Target, a bacterial DUF3368 domain-containing protein: MKVISNTGPIIGLAKIDKLSLLKELAEEVLIPPLVYRELLGKYGWESSRIDLAVNNFIKVTELSEISNEIKQVISTLDDGEKQVISLGSVTSGEFILLLDDKAGRNAAKKLGLATTGLVGVLILAKEKGLINEVSSLLEELRIQGYWLGDSLIKIAKNLAGET

Starting minibinder: KKKKKSSGDDEIEEKMAKAFLKILRARLKEEEEEAAKADDKERPKISQSVIWEALRMISNVLYLFTGDDDDSFDEEDDEDDRRRRRRRRR

The predicted pose of the binder on its target:
């Protein structure tokens, strides 16, 4: 299975030093060119972790032409999300889009494309024994400025068995 | 007071999450047992299709129960009332 990621989830995983979870869970991790450009524009302690991952297991992947139907569905999204969905729409085999907002996830669903988020990755990682606790990582993400809604955190803790 | 409403909703969400977690664990365990069959010389491992399915299942539950909640950076100080993703500034 291939993971095609937007910028936010990569930064979030880098901030908690868990980019390796994508390597453990997926056969390939792809990012479109604009997501790569956004990652290069970031400055912070996590930048070296992002650089290592892009030099190791995250592949910058060029876009192909997409149908007018897809262009219309994604027309109101930001440019990074447009590229994530565009790349997914021309990707063969099993893949999932790693998107960090509702608008991108909804557009992908209209196109029949599977989606997940950073929190979903953490829950599965715990169930596979790759991490011990989801709750502590969610708290760390919030401390570092990653916005997580209270309702999302509550259900995530329940799904992880950490209430 | 309003505490009882919150408590009741939390109990329902917890019960549903526990039920879902049992289904997820059973599915993952079933696949691990399938991969570890003794007559196969292959090492035990979970199929990538099962990992893909598990991520989809988890995501559907997370975003169905939470409604409009999103995960992103640094939205707190925006004055705009429109819903939009604020990427990290720079």

Everything said here about structures and binding comes from computed predictions, not from measurements.

## Design 1: R88→Q

R88, in the binder's third helix, had no stable contact with the target. The edit left predicted binding essentially unchanged, and the starting design remained the reference. The pose shifted and Q88 lay against target Y146, to no evident benefit.

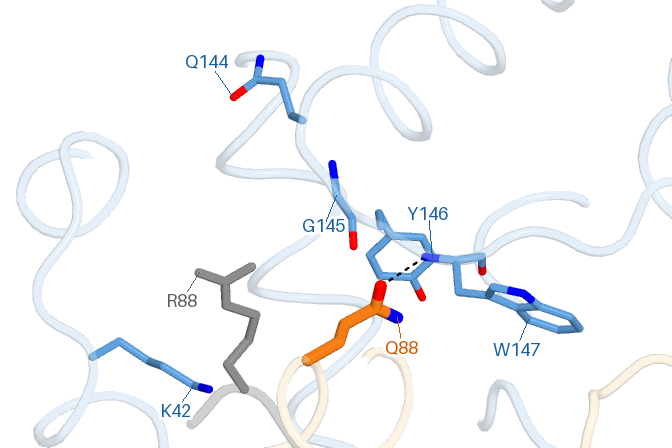
R88→Q near target G145, Y146 and W147, with the old side chain in gray, the new one in orange and target residues in blue. Only one of the repeated predictions is pictured each time, with dashes for its possible hydrogen bonds; some don't hold up in repeat predictions, and the text doesn't count them.

## Design 2: R87→Y

Neighboring R87 also lacked a lasting partner. Predicted binding held level, and the edit was dropped. In a shifted pose, the tyrosine only grazed target G145 and Y146, probably too lightly to matter.

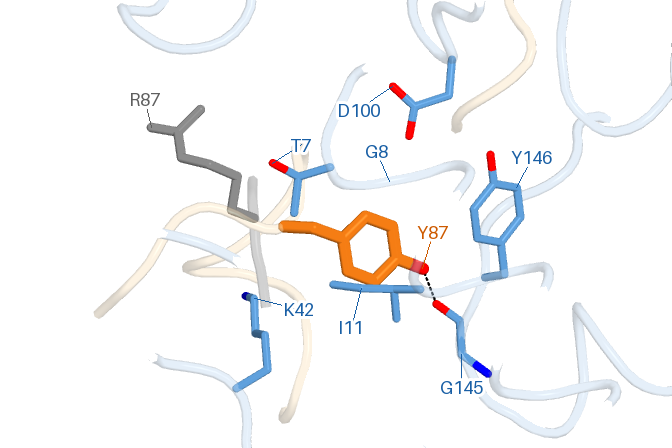
R87→Y near target G145 and Y146.

## Design 3: Y63→D

Y63, in the second helix, rested against target R105. The edit was predicted to boost binding, and this design became the reference. D63 formed salt bridges with target R105 and K109 and a backbone hydrogen bond to K102, while the pose shifted and binder L55 gained contact with target T116. A carboxylate probably suited this basic patch better than an aromatic ring.

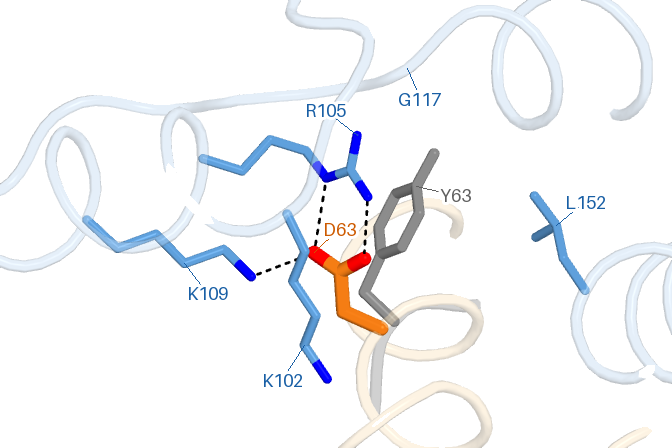
Y63→D with target K102, R105 and K109.

## Design 4: W52→H

W52, in the second helix, lay against target M1, E94, F95 and A114 and hydrogen-bonded to the F95 backbone. Histidine brought a predicted gain and joined D63 in the reference. It kept the hydrogen bond and the packing on M1 and E94. The smaller, more polar ring may have fitted better beside a glutamate, though the contacts alone did not explain the gain.

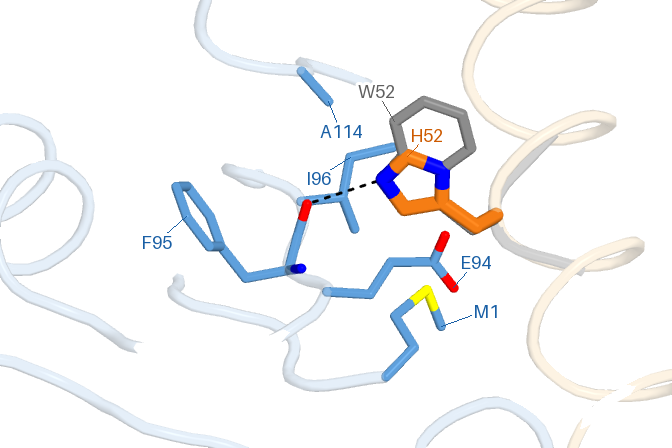
W52→H with target M1, E94, F95 and A114.

## Design 5: S59→G + S72→G + D77→N + D78→N

Binder S59 touched target T116, and D78 paired with target R142 while lying near like-charged D150. S72 and D77 had no stable contacts. The set was predicted to diminish binding sharply and was discarded. The pose moved, G59 barely reached T116 and N78 lost the salt bridge, although G72 made backbone hydrogen bonds with target D100 and W147. Glycine may have loosened the second helix, but no edit was isolated.

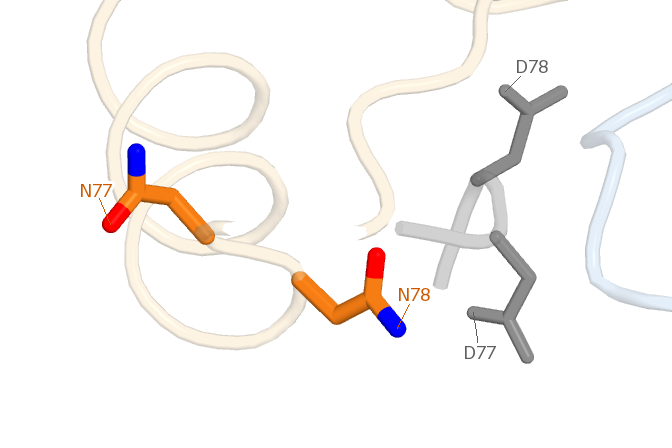
D77→N and D78→N, with the old binder overlaid on the new pose and no target residue close enough to draw.

## Design 6: D71→E

D71, in the loop after the second helix, had no persistent contact in the reference. A large predicted loss followed, and the edit was set aside. E71 formed a salt bridge with target R105 and touched L152, so the new contacts did not account for the result.

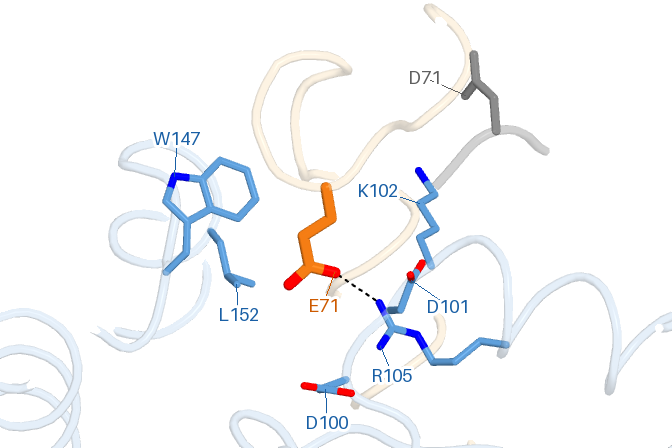
D71→E near target R105 and L152, with the old binder overlaid on the new pose.

## Design 7: S47→E + D63→E + D71→E + D81→K

Binder S47 and D71 had no stable partners, D63 engaged target K102, R105 and K109, and D81 brushed target W147. Together the edits were predicted to boost binding, and all entered the reference.

E47 paired with target K128, E63 kept the salt bridges to R105 and K109, and K81 lay against W147. E71 now hydrogen-bonded to target Y146 and the backbone of L118 and V119, whose amide groups could suit a carboxylate. Since D71→E alone had brought a large predicted loss, context evidently mattered, and no single edit could be credited.

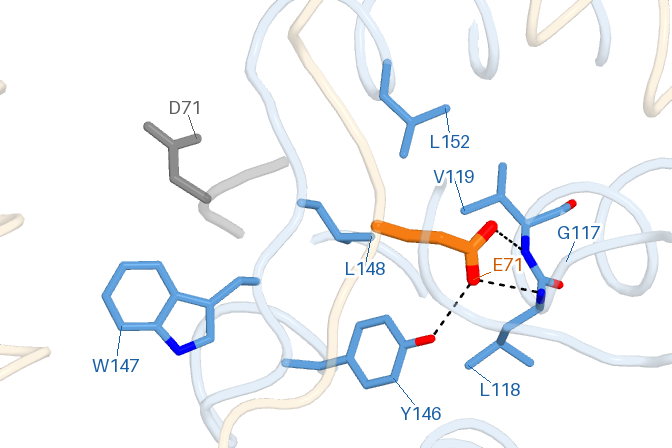
D71→E near target L118, V119 and Y146, with the old binder overlaid on the new pose.

## Design 8: L21→R

L21, in the first helix, contacted target E127 and L159. Predicted binding barely moved, and the reference kept leucine. R21 lay along target L159, A160 and G161 and hydrogen-bonded to the N158 backbone. Its long aliphatic stem may have stood in for leucine.

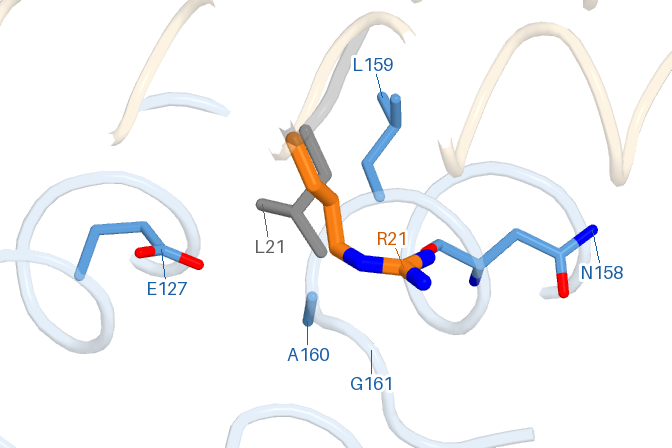
L21→R with target E127, N158, L159, A160 and G161.

## Design 9: A54→V + I58→P + L62→V + G67→I

Along the second helix, A54 touched target L124, I58 met G120, I123 and L124, and L62 met V119, I123 and L159. The backbone of loop residue G67 hydrogen-bonded to target K102. The predicted loss was large, and the edits were discarded. No reliable pose emerged, so new contacts could not be assigned. A proline disrupting the main binding helix was a plausible cause, but was not tested alone.

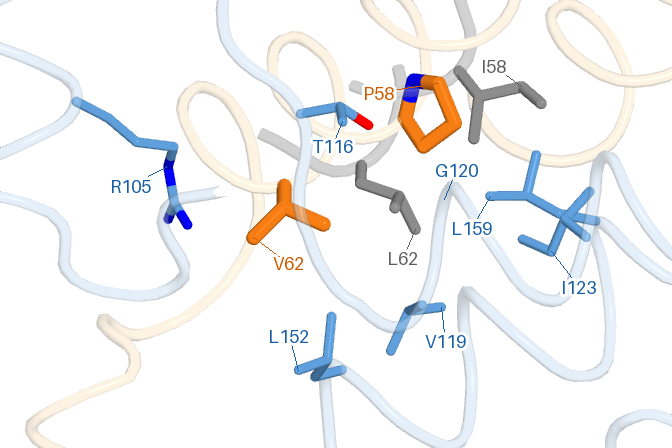
I58→P and L62→V near target V119, G120, I123 and L159.

## Design 10: R25→L

R25, in the first helix, leaned on target E127 and formed a salt bridge with it. Leucine was predicted to diminish binding and was not kept. It still touched E127 but could not pair with its charge, the likely reason for the loss.

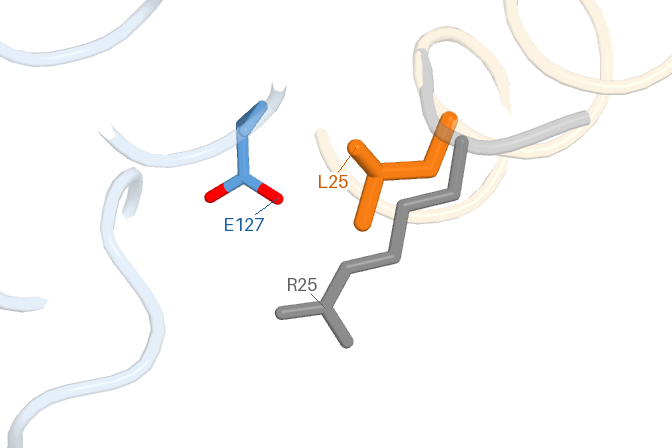
R25→L with target E127.

## Design 11: D68→E

Loop residue D68 only skimmed target K102. There was no appreciable predicted change, and the reference stood. The longer E68 formed a salt bridge with K102, perhaps offset by the loss of binder G67's hydrogen bond to that lysine.

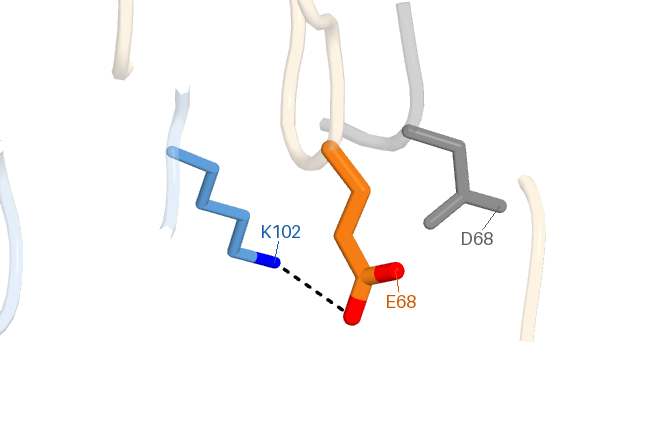
D68→E with target K102.

## Design 12: E71→R

Binder E71 sat against target G117, Y146 and L152, with hydrogen bonds to Y146 and the L118 and V119 backbone. The charge reversal left predicted binding about the same and was not carried forward. R71 merely grazed target D101, while binder S59 gained a hydrogen bond to target R105. E71's contacts thus appeared dispensable.

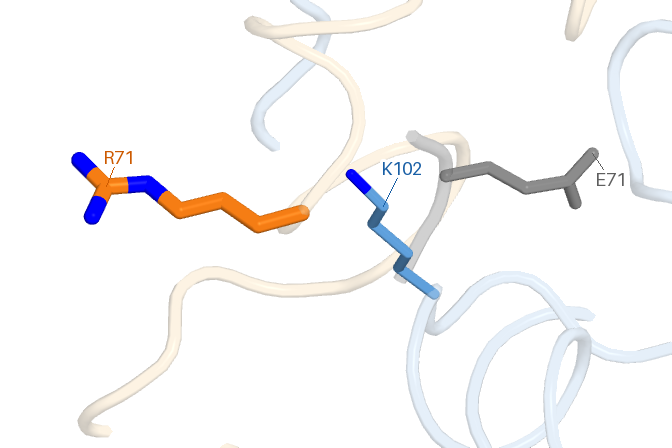
E71→R near target K102, with the old binder overlaid on the new pose.

## Design 13: D10→K + Q48→K + I51→W + F65→L

Binder D10 paired with target K154, and Q48 hydrogen-bonded to the backbone of target M1, L25 and E27. I51 touched target M1, L25 and K128, and F65 touched I155. This combination gave a steep predicted loss and was dropped.

K10 faced the like charge of K154, K48 traded the glutamine's hydrogen bonds for one to target E24, and W51 lost M1. L65 still met I155. Repulsion, lost hydrogen bonds and added bulk could each have contributed.

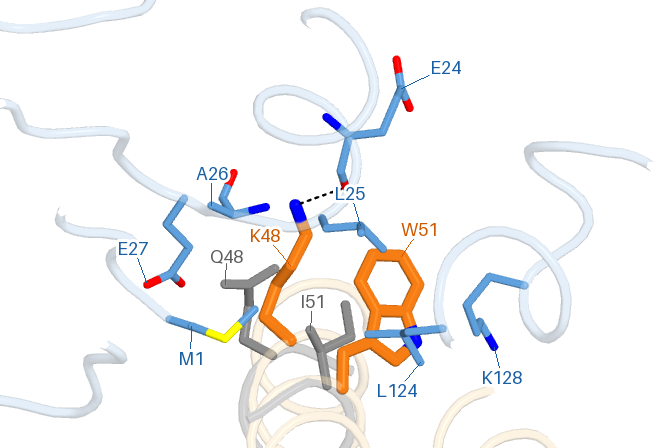
Q48→K and I51→W with target M1, E24, L25, E27 and K128.

## Design 14: F65→M

F65, late in the second helix, rested on target I155. Methionine was neutral for predicted binding and was not adopted. It held the I155 contact in a shifted pose, suggesting that an aromatic ring was not required.

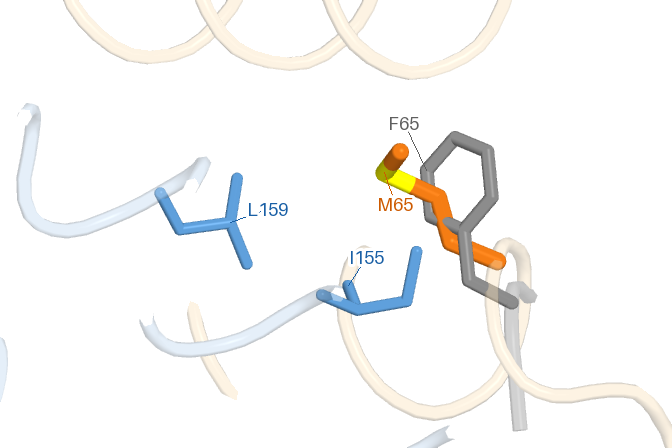
F65→M with target I155 and L159.

## Design 15: F20→N + L55→F + E63→P + D74→E

Binder F20 touched target L159, L55 nestled against I96, V121 and L124, E63 paired with R105 and K109, and D74 brushed W147. The edits were predicted to diminish binding greatly, and none was kept.

In the altered pose, N20 hardly reached L159, P63 and E74 had no stable partners, and F55 spread onto target M1, L25 and T116. Lost salt bridges, a helical proline or crowding by F55 could have been responsible.

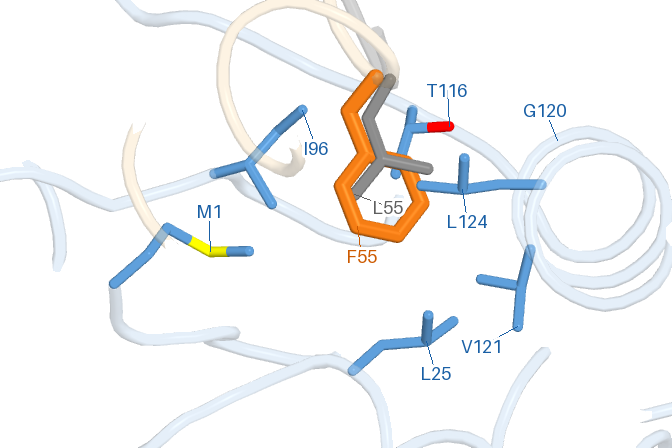
L55→F with target M1, L25, I96, T116, V121 and L124.

## Design 16: F73→R

Loop residue F73 lay against target G8, I11, K15, G145 and Y146. Predicted binding stayed comparable, and the reference was retained. R73 instead met target W147 through packing and backbone hydrogen bonding. New contacts from binder S59 to target R105 and binder D68 to target K102 may have compensated.

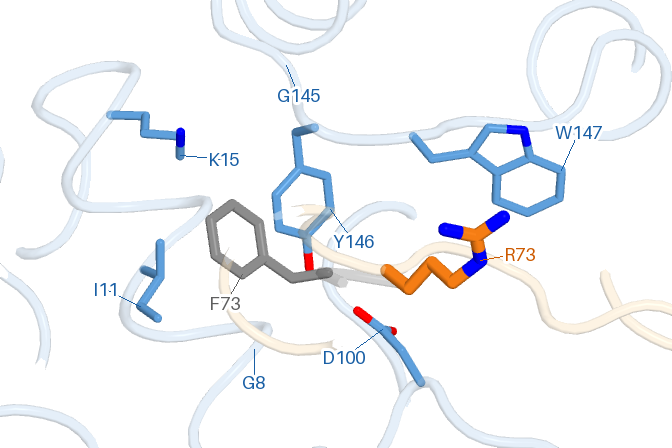
F73→R with target I11, K15, Y146 and W147.

## Design 17: F20→V + T66→V + D70→R + R84→M

Binder F20 and T66 touched target L159 and L152, respectively. D70 paired with target R105 and hydrogen-bonded to the K102 and G149 backbone, while R84 skimmed W147. Neither a predicted gain nor a loss resulted, and the edits were left out.

The pose shifted, the valines preserved the leucine contacts, and M84 had no partner. R70 hydrogen-bonded to the target D100 backbone despite like-charged R105 nearby, suggesting an adaptable loop.

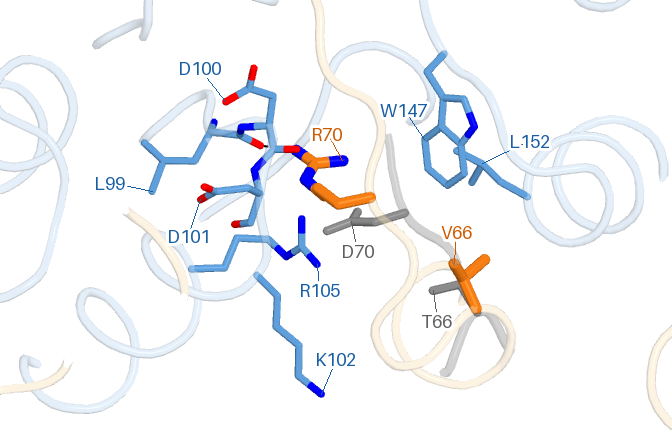
D70→R and T66→V with target D100, K102, R105 and L152.

## Final design

Design 7 was the best overall, with a confidently modelled interface and a large predicted gain over the start. It carried S47→E + W52→H + Y63→E + D71→E + D81→K.

Final sequence: KKKKKSSGDDEIEEKMAKAFLKILRARLKEEEEEAAKADDKERPKIEQSVIHEALRMISNVLELFTGDDDESFDEEDDEDKRRRRRRRRR

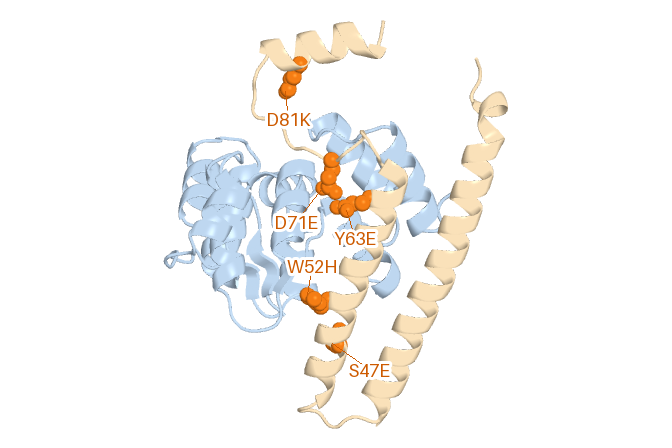
The final complex, with the target pale blue, the binder pale orange and side chains that differ from the start as orange spheres.

## What the target wants

The predictions favor an unbroken second helix laying nonpolar I51, A54, L55, I58 and L62 across target L25, I96, V119, I123 and L124. Binder F20, V61 and F65 extend that surface to target L159 and I155, with methionine tolerated at 65.

Around this core, they favor an acidic residue at binder position 63 facing target R105 and K109, arginine at 25 facing target E127, and histidine over tryptophan at 52. Binder Q48 and D10 seem worth keeping for their hydrogen bonds and salt bridge, though neither was edited alone.

Binder positions 21, 68, 73, 87 and 88 tolerated the substitutions tried, while 71 depended on context. The predictions argue against losing the charge at 25 and, on evidence from combined edits only, against proline, glycine or extra bulk along the second helix's binding face, or a positive charge facing target K154.